The target is a YggL family protein from Azonexaceae.

Target sequence: MTTRHNHRQRKKLHLGEYKELGFTVEIQFVEGLSDAAQDAFLDAFVGQVIEVRKLMYGGSFSYGFVCRDTRADATEEDRTAVREWLAQRSEVQSASVSELVDAWR

Starting nanobody, numbered sequentially along the chain: QVQLQESGGGLVQAGGSLRLSCAASGRSIDNLDVAWFRQTPGKEREFVAAIFWLIGKTLYADSVKGRLTISRGNAKNTVSLQMNVLKPDDTAVYYCAARDFEGGEMSTYWGQGTQVTVSS

Predicted starting complex, target first:
């Protein structure tokens, strides 16, 4: 039994209510990637997969959080699209995305 | 170890305005994603607005678009929520929240809240 009854009790009592789900992204760039190249990478990331899918990205260049640009949940399709986009980038040594989690928990 | 403190709440007549402030300590506000939430008794917290410094974007709940504005505050290390054309339905405790990504982990911090009461 969890000790956070107030939050979990309200969640349980509101069966069927959704939370704003998103996922974390961790990116390891190739060694020696310049600051300018990282900025260009971020612009590409935002323009080519995040905003095209009506998502938002917060956090840092290498560790951040993806959610939708509305109160709706991010989806498994969004996770897959982001992961696959990152996997094809030459700037990226490795990247991972988390399971869907509460956007502000 | 980010600490947040809201201020600026109070009693205001419908149609009026308030400006809320969220002061951060322990981290520069520029390194945090910052949001405002509000809550009425017996309901879950409701997202109001967020500011994402890295990408230079703001996000608003549909219920507040055009009336509320999140921005950098006038005081150092603060974020403001300008609230215009207030309605009784805007009555709630307003919470500032921040996400910090330092150290490769996502941490969420909450302020104590400030009461906004809108009378008809």
């Amino acid at each position: 039994m969890t000790t956070r009854h107030n939050h979990r009790q309200r969640k349980k009592l509101h069966l069927g209510e959704y939370k704003e789900l998103g996922f974390t992204v961790e990116i390891q760039f190739v060694e020696g990637l310049s600051d300018a190249a990282q900025d260009a990478f971020l612009d590409a990331f935002v323009g080519q997969v995040i905003e095209v899918r009506k998502l938002m990205y917060g956090g840092s260049f290498s560790y951040g959080f993806v959610c939708r640009d509305t109160r709706a949940d991010a989806t498994e399709e969004d996770r897959t699209a982001v992961r696959e986009w990152l996997a094809q980038r030459s700037e990226v040594q490795s990247a991972s995305v988390s399971e869907l989690v509460d956007a502000w928990r | 170890q980010v600490q947040l403190q809201e201020s600026g709440g109070g009693l205001v007549q419908a149609g009026g305005s308030l400006r809320l402030s969220c002061a951060a300590s322990g981290r520069s506000i520029d390194n945090l994603d910052v949001a405002w939430f509000r809550q009425t008794p017996g309901k879950e917290r409701e997202f109001v607005a967020a500011i994402f410094w890295l990408i230079g974007k703001t996000l608003y709940a549909d219920s507040v678009k055009g009336r509320l504005t999140i921005s950098r505050g006038n005081a150092k290390n603060t974020v403001s929520l300008q609230m215009n054309v207030l309605k009784p339905d805007d009555t709630a405790v307003y919470y500032c929240a921040a996400r910090d990504f330092e150290g490769g982990e996502m941490s969420t911090y909450w302020g104590q809240g400030t009461q906004v009461t809108v009378s008809s």

All structures and binding effects here are computed and await experimental confirmation.

Step 1 introduces Arg99→Ile and Gly104→Arg into the binder's CDR3. In simulations, the variant is predicted to bind about as favorably as the parent sequence, the best design so far, which is retained. Arg104 forms a salt bridge with target Glu26, but Ile99 loses arginine's contact with target Phe65 and its hydrogen bond to the target Ala103 backbone. These effects may cancel.

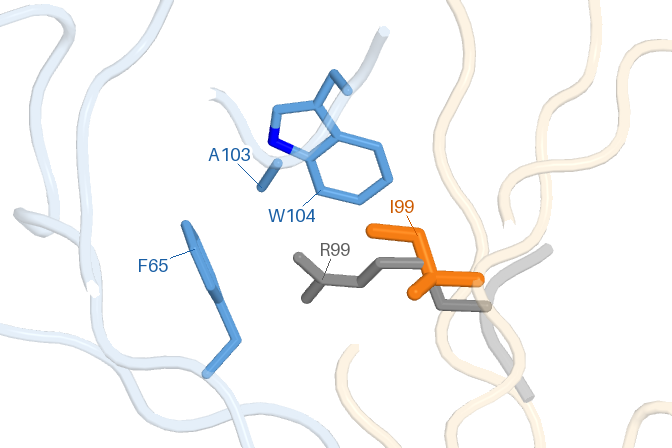
Arg99→Ile beside target Phe65, Ala103 and Trp104, with the old side chain gray, the new one orange and target residues blue. Each close-up shows one of several predicted models, with close polar atoms joined by dashes; the text counts only contacts that most of the models share.

Step 2 combines Leu54→Gln in CDR2 with Phe101→Thr in CDR3. If both are made, the parent sequence is predicted to remain the better binder. Leu54 normally lies against target Leu42, Tyr57, Ser60 and Phe61, while Phe101 covers target Gly58, Gly59 and Tyr63 through Phe65. The variant cannot be placed reliably, but polar replacements plausibly weaken this packing.

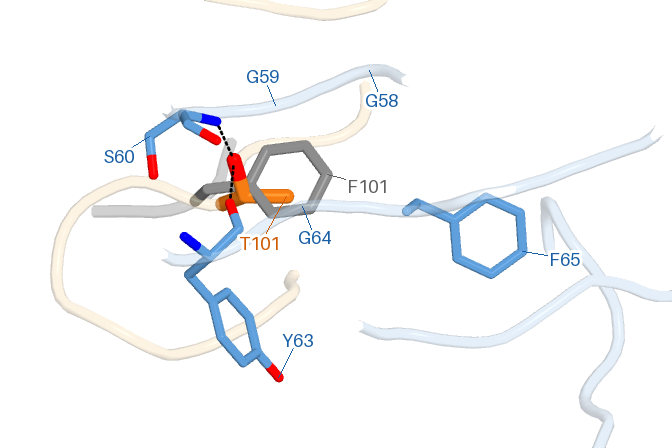
Phe101→Thr beside target Gly58, Gly59, Tyr63 and Phe65.

Step 3, Ala35→Gln in CDR1 with Phe52→Leu in CDR2, gives a weaker predicted binder. Gln35 still meets target Trp104, but Leu52 loses the ring's contact with target Met56, and the nanobody shifts. Either mutation could be responsible.

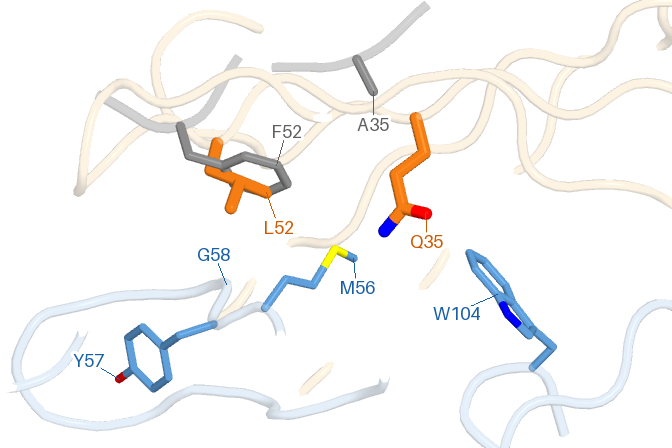
Phe52→Leu and Ala35→Gln with target Met56, Tyr57 and Trp104.

The step 4 variant, Asp33→Glu in CDR1 with Gly104→Asp, probably binds worse, according to the model. Glu33 preserves aspartate's packing against target Gly58 and its hydrogen bond to the target Gly59 backbone. Asp104 grazes target Glu26, so charge repulsion may contribute, though the contacts offer no clear explanation.

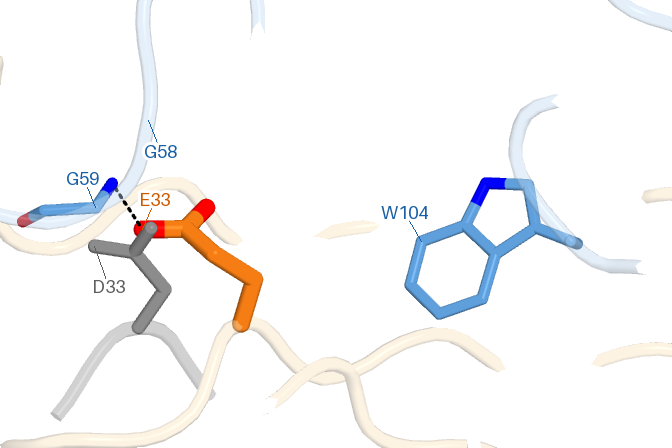
Asp33→Glu beside target Gly58, Gly59 and Trp104.

In step 5, the expected effect of Leu59→Gly in CDR2 is weaker binding. Leucine rests against target Met56 and Asp69. Glycine has no side chain to do so and adds flexibility, which may explain why no dependable binding orientation emerges.

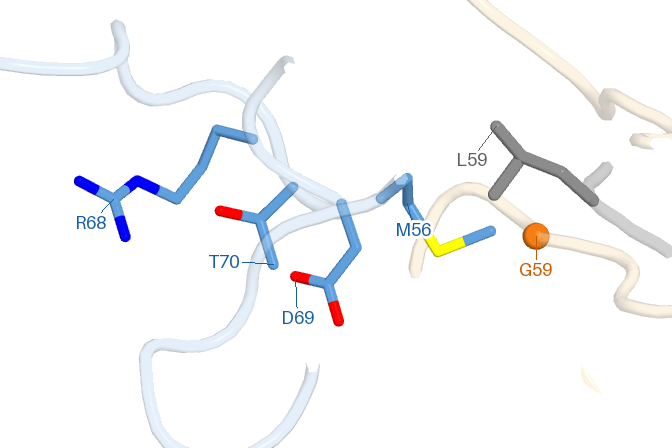
Leu59→Gly beside target Met56 and Asp69.

Step 6 tests Phe52→Trp, a variant predicted to bind less favorably than the parent sequence. The larger ring keeps target Met56 and reaches target Gly58 and Cys67, but binder Leu59 loses target Asp69. The extra bulk may disturb neighboring packing.

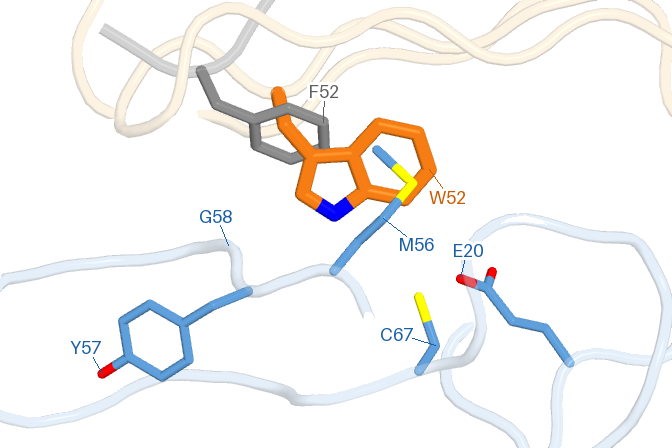
Phe52→Trp beside target Met56, Gly58 and Cys67.

Step 7 pairs Arg99→Gly with Gly104→Asp. If both go ahead, the parent sequence is predicted to be by far the better binder. The variant's placement is uncertain. Glycine removes a side chain that engages target Phe65, Ala103 and Trp104, and aspartate may again repel target Glu26.

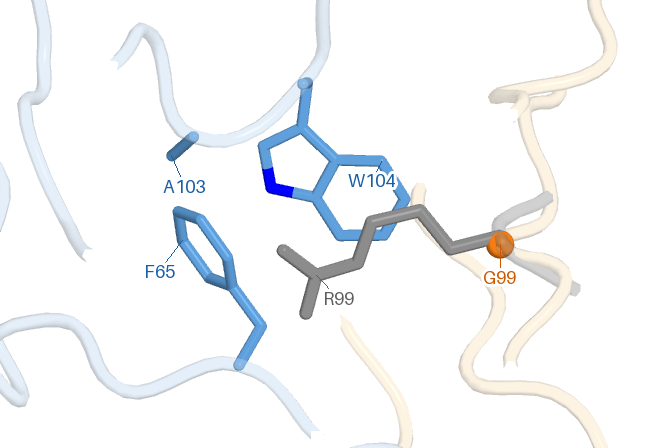
Arg99→Gly, superimposed on the parent pose, with target Phe65, Ala103 and Trp104.

Step 8, Leu54→Asn with Gly104→Asn, yields a weaker predicted binder. No reliable complex is obtained, but a small amide seems a poor substitute for leucine against hydrophobic target Leu42 and Phe61. The effect of Asn104 cannot be separated here.

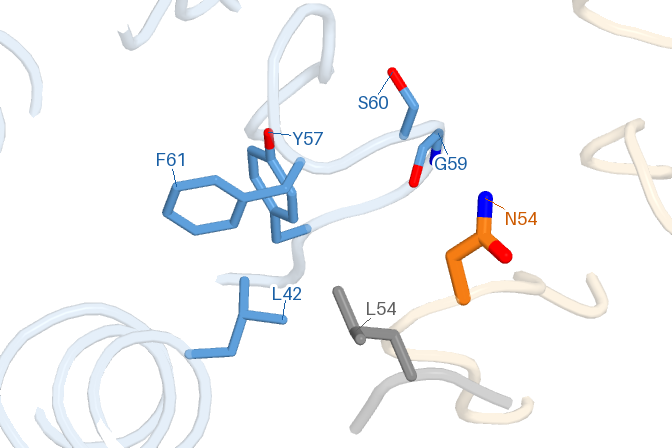
Leu54→Asn beside target Leu42, Tyr57 and Phe61.

The step 9 variant, Asp33→Met, is predicted to bind far worse. Its orientation is unresolved. Methionine is longer than aspartate and a poor hydrogen-bond acceptor, so it probably cannot preserve the close polar contact with the target Gly59 backbone.

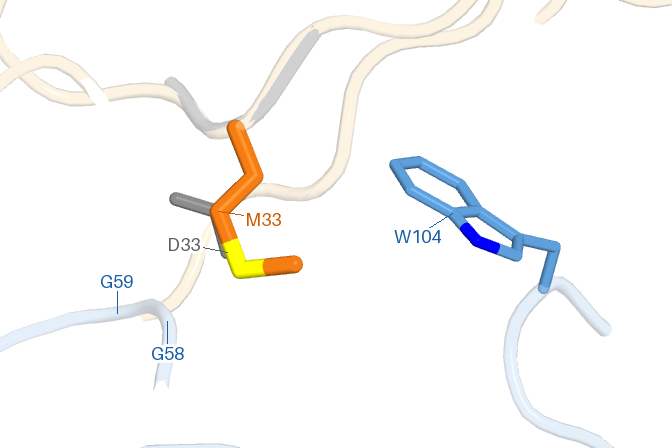
Asp33→Met, superimposed on the parent pose, with target Gly58 and Gly59.

In step 10, the expected effect of Phe101→Tyr with Gly104→Asn is stronger binding, and both enter the parent sequence. Tyr101 retains all of phenylalanine's partners, including target Gly58, Gly59 and Gly64, whose lack of side chains lets a flat ring approach the backbone. Where glycine only brushes target Tyr63, Asn104 packs against it and hydrogen-bonds to target Glu26. Binder Phe47 also gains target Tyr18. The amide's contacts suggest a reason for the gain, although neither mutation is tested alone.

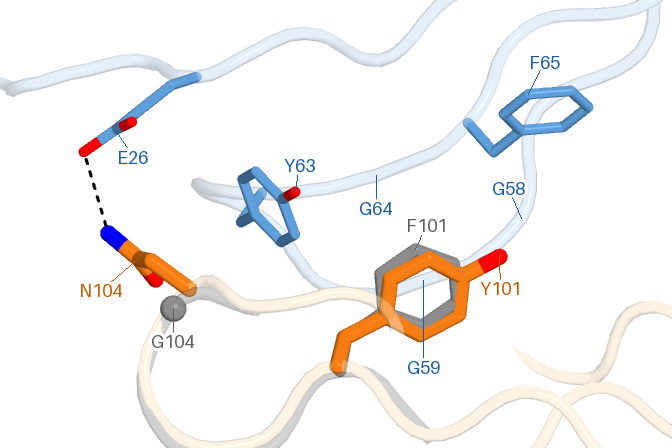
Phe101→Tyr and Gly104→Asn with target Glu26, Gly58, Tyr63 and Phe65.

Step 11 tests Asp33→Ser, which is computed to bind far less favorably than the new parent sequence. No binding mode is well defined. Although polar, serine is shorter and uncharged, and may fail to reach the target Gly59 backbone.

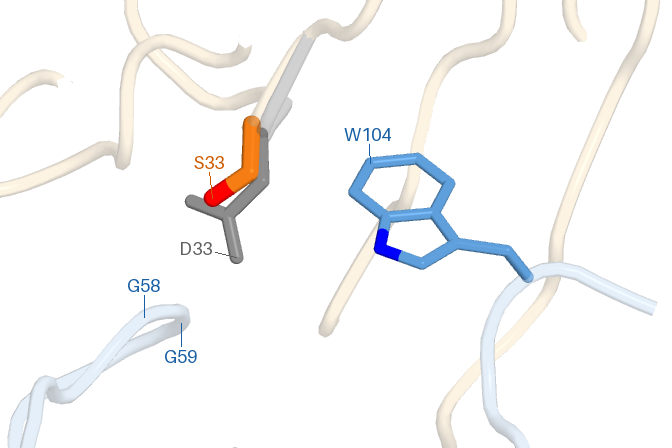
Asp33→Ser, superimposed on the parent pose, with target Gly58 and Gly59.

Step 12 combines Phe52→Ile with Tyr101→Val. If both are made, the parent sequence is expected to stay far ahead. The variant cannot be positioned with confidence. Smaller, branched side chains probably cannot replace the rings lying over target Met56, Gly58 and Tyr63 through Phe65.

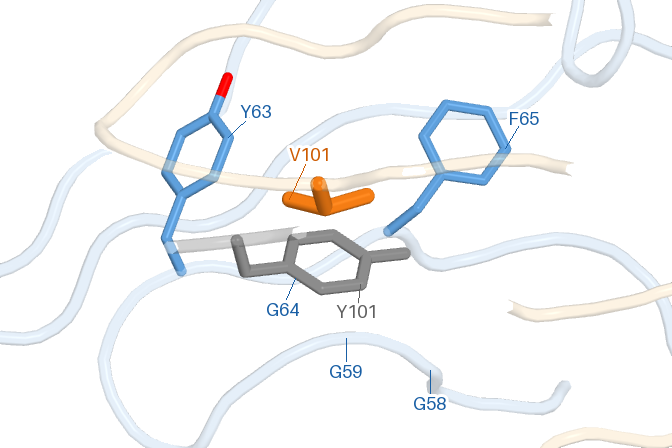
Tyr101→Val beside target Gly58, Gly59, Tyr63 and Phe65.

Step 13, Ala50→Met in CDR2, gives a stronger predicted binder and is carried forward. Alanine makes no lasting target contact, whereas methionine reaches target Trp104. Its flexible, nonpolar chain plausibly fills space beside the indole ring. Binder Phe52 also gains target Tyr57 and Cys67.

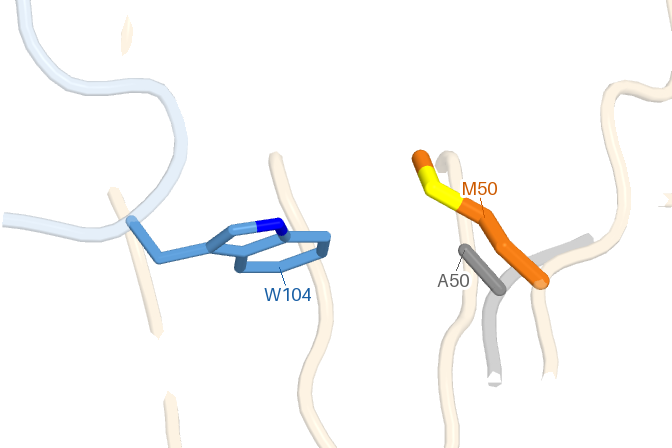
Ala50→Met beside target Trp104.

The step 14 variant, Lys57→Met in CDR2 with Arg99→Tyr, probably binds far worse, according to the model. Met57 still touches target Glu51 and Met56 but cannot form lysine's salt bridge to Glu51. Tyr99 keeps target Trp104 while losing target Phe65 and the hydrogen bond to target Ala103. The nanobody shifts, and its Ala35 and Phe37 separate from target Trp104. Any of these losses could contribute.

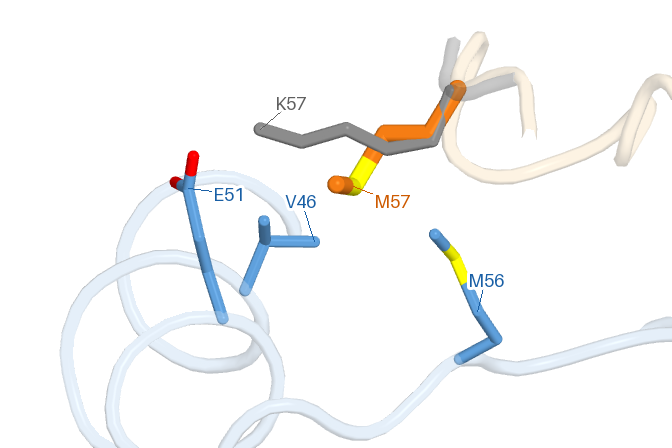
Lys57→Met, with the parent superimposed on the new pose, near target Val46, Glu51 and Met56.

In step 15, Asn104→Met with Glu105→Phe in CDR3 is expected to leave binding about unchanged, and neither is kept. Met104 trades hydrogen bonds for packing against target Glu26 and Tyr63, perhaps an even exchange. Binder position 105 only skims target Tyr63 with either side chain.

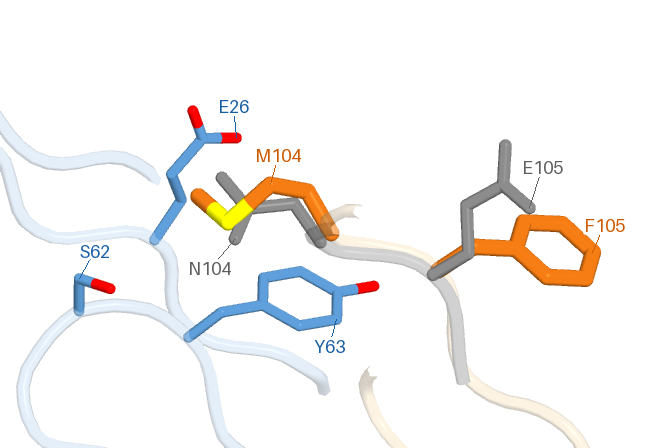
Asn104→Met and Glu105→Phe with target Glu26, Ser62 and Tyr63.

Step 16 tests Lys57→Leu with Thr58→Tyr in CDR2, a variant predicted to bind less favorably than the parent sequence. Leu57 retains target Met56 but loses the salt bridge to target Glu51, Tyr58 finds no stable partner, and the nanobody moves. Together with step 14, this suggests that the positive charge matters, though neither step isolates it.

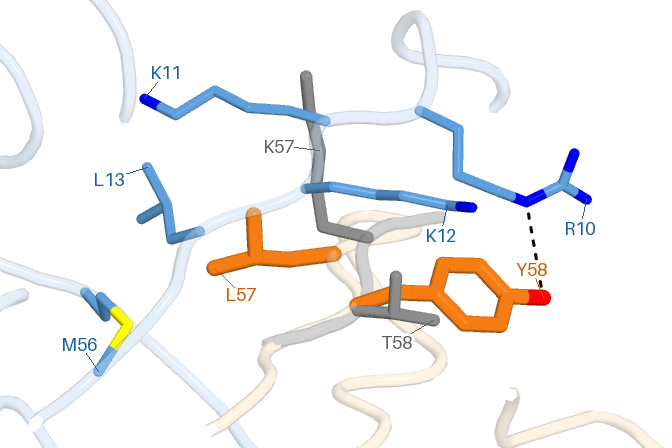
Lys57→Leu and Thr58→Tyr, with the parent superimposed on the new pose, alongside target Arg10 through Leu13 and Met56.

Step 17 pairs Glu105→Gln with Thr108→Phe in CDR3. With both in place, the variant is predicted to outperform the parent sequence, and it is adopted. Gln105 remains marginal to the interface. Thr108 touches only target Trp104, whereas Phe108 spans target Ala103, Trp104 and Arg105, and binder Trp110 gains target Leu15. This broader packing is the likelier, though unproven, source of the gain, which comes despite binder Glu44 approaching the like-charged target Glu17.

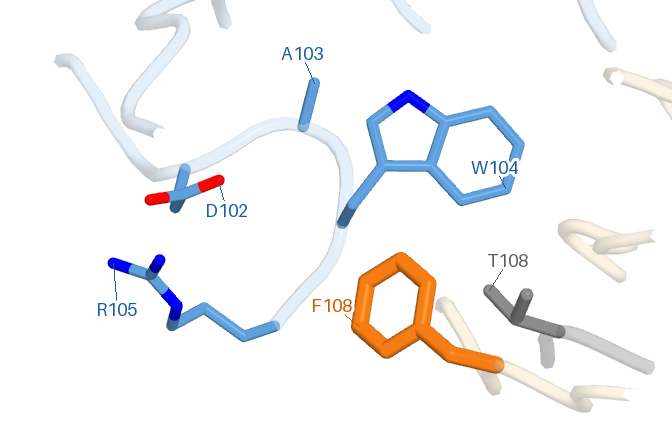
Thr108→Phe beside target Asp102, Ala103, Trp104 and Arg105.

The best design overall carries Ala50→Met, Phe101→Tyr, Gly104→Asn, Glu105→Gln and Thr108→Phe. Its interface is modelled with confidence, and it is predicted to bind far better than the starting nanobody.

Final sequence: QVQLQESGGGLVQAGGSLRLSCAASGRSIDNLDVAWFRQTPGKEREFVAMIFWLIGKTLYADSVKGRLTISRGNAKNTVSLQMNVLKPDDTAVYYCAARDYEGNQMSFYWGQGTQVTVSS

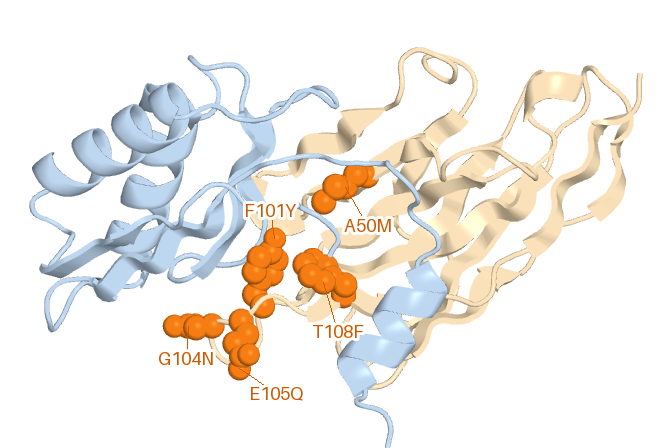
The final complex, with the target pale blue, the binder pale orange and mutated side chains as orange spheres.

The predictions favor a binder that surrounds target Trp104, using Ala35, Phe37, Ala97, Arg99 and Trp110 together with larger nonpolar side chains at positions 50 and 108. They favor single aromatic rings at binder positions 52 and 101, over target Met56 and the adjoining glycine-rich surface, and leucines at binder positions 54 and 59. The preferred polar contacts run from binder Asp33 and Arg99 to the target backbone, from binder Lys57 to target Glu51, and from binder Asn104 to target Glu26, although position 104 also appears to tolerate methionine. On the binder, the predictions argue against replacing Asp33, enlarging Phe52 or removing the Leu59 side chain. Paired mutations also caution against shrinking the rings at 52 and 101, making 54 polar, removing the charge at 57, putting glycine or tyrosine at 99, or placing aspartate at 104.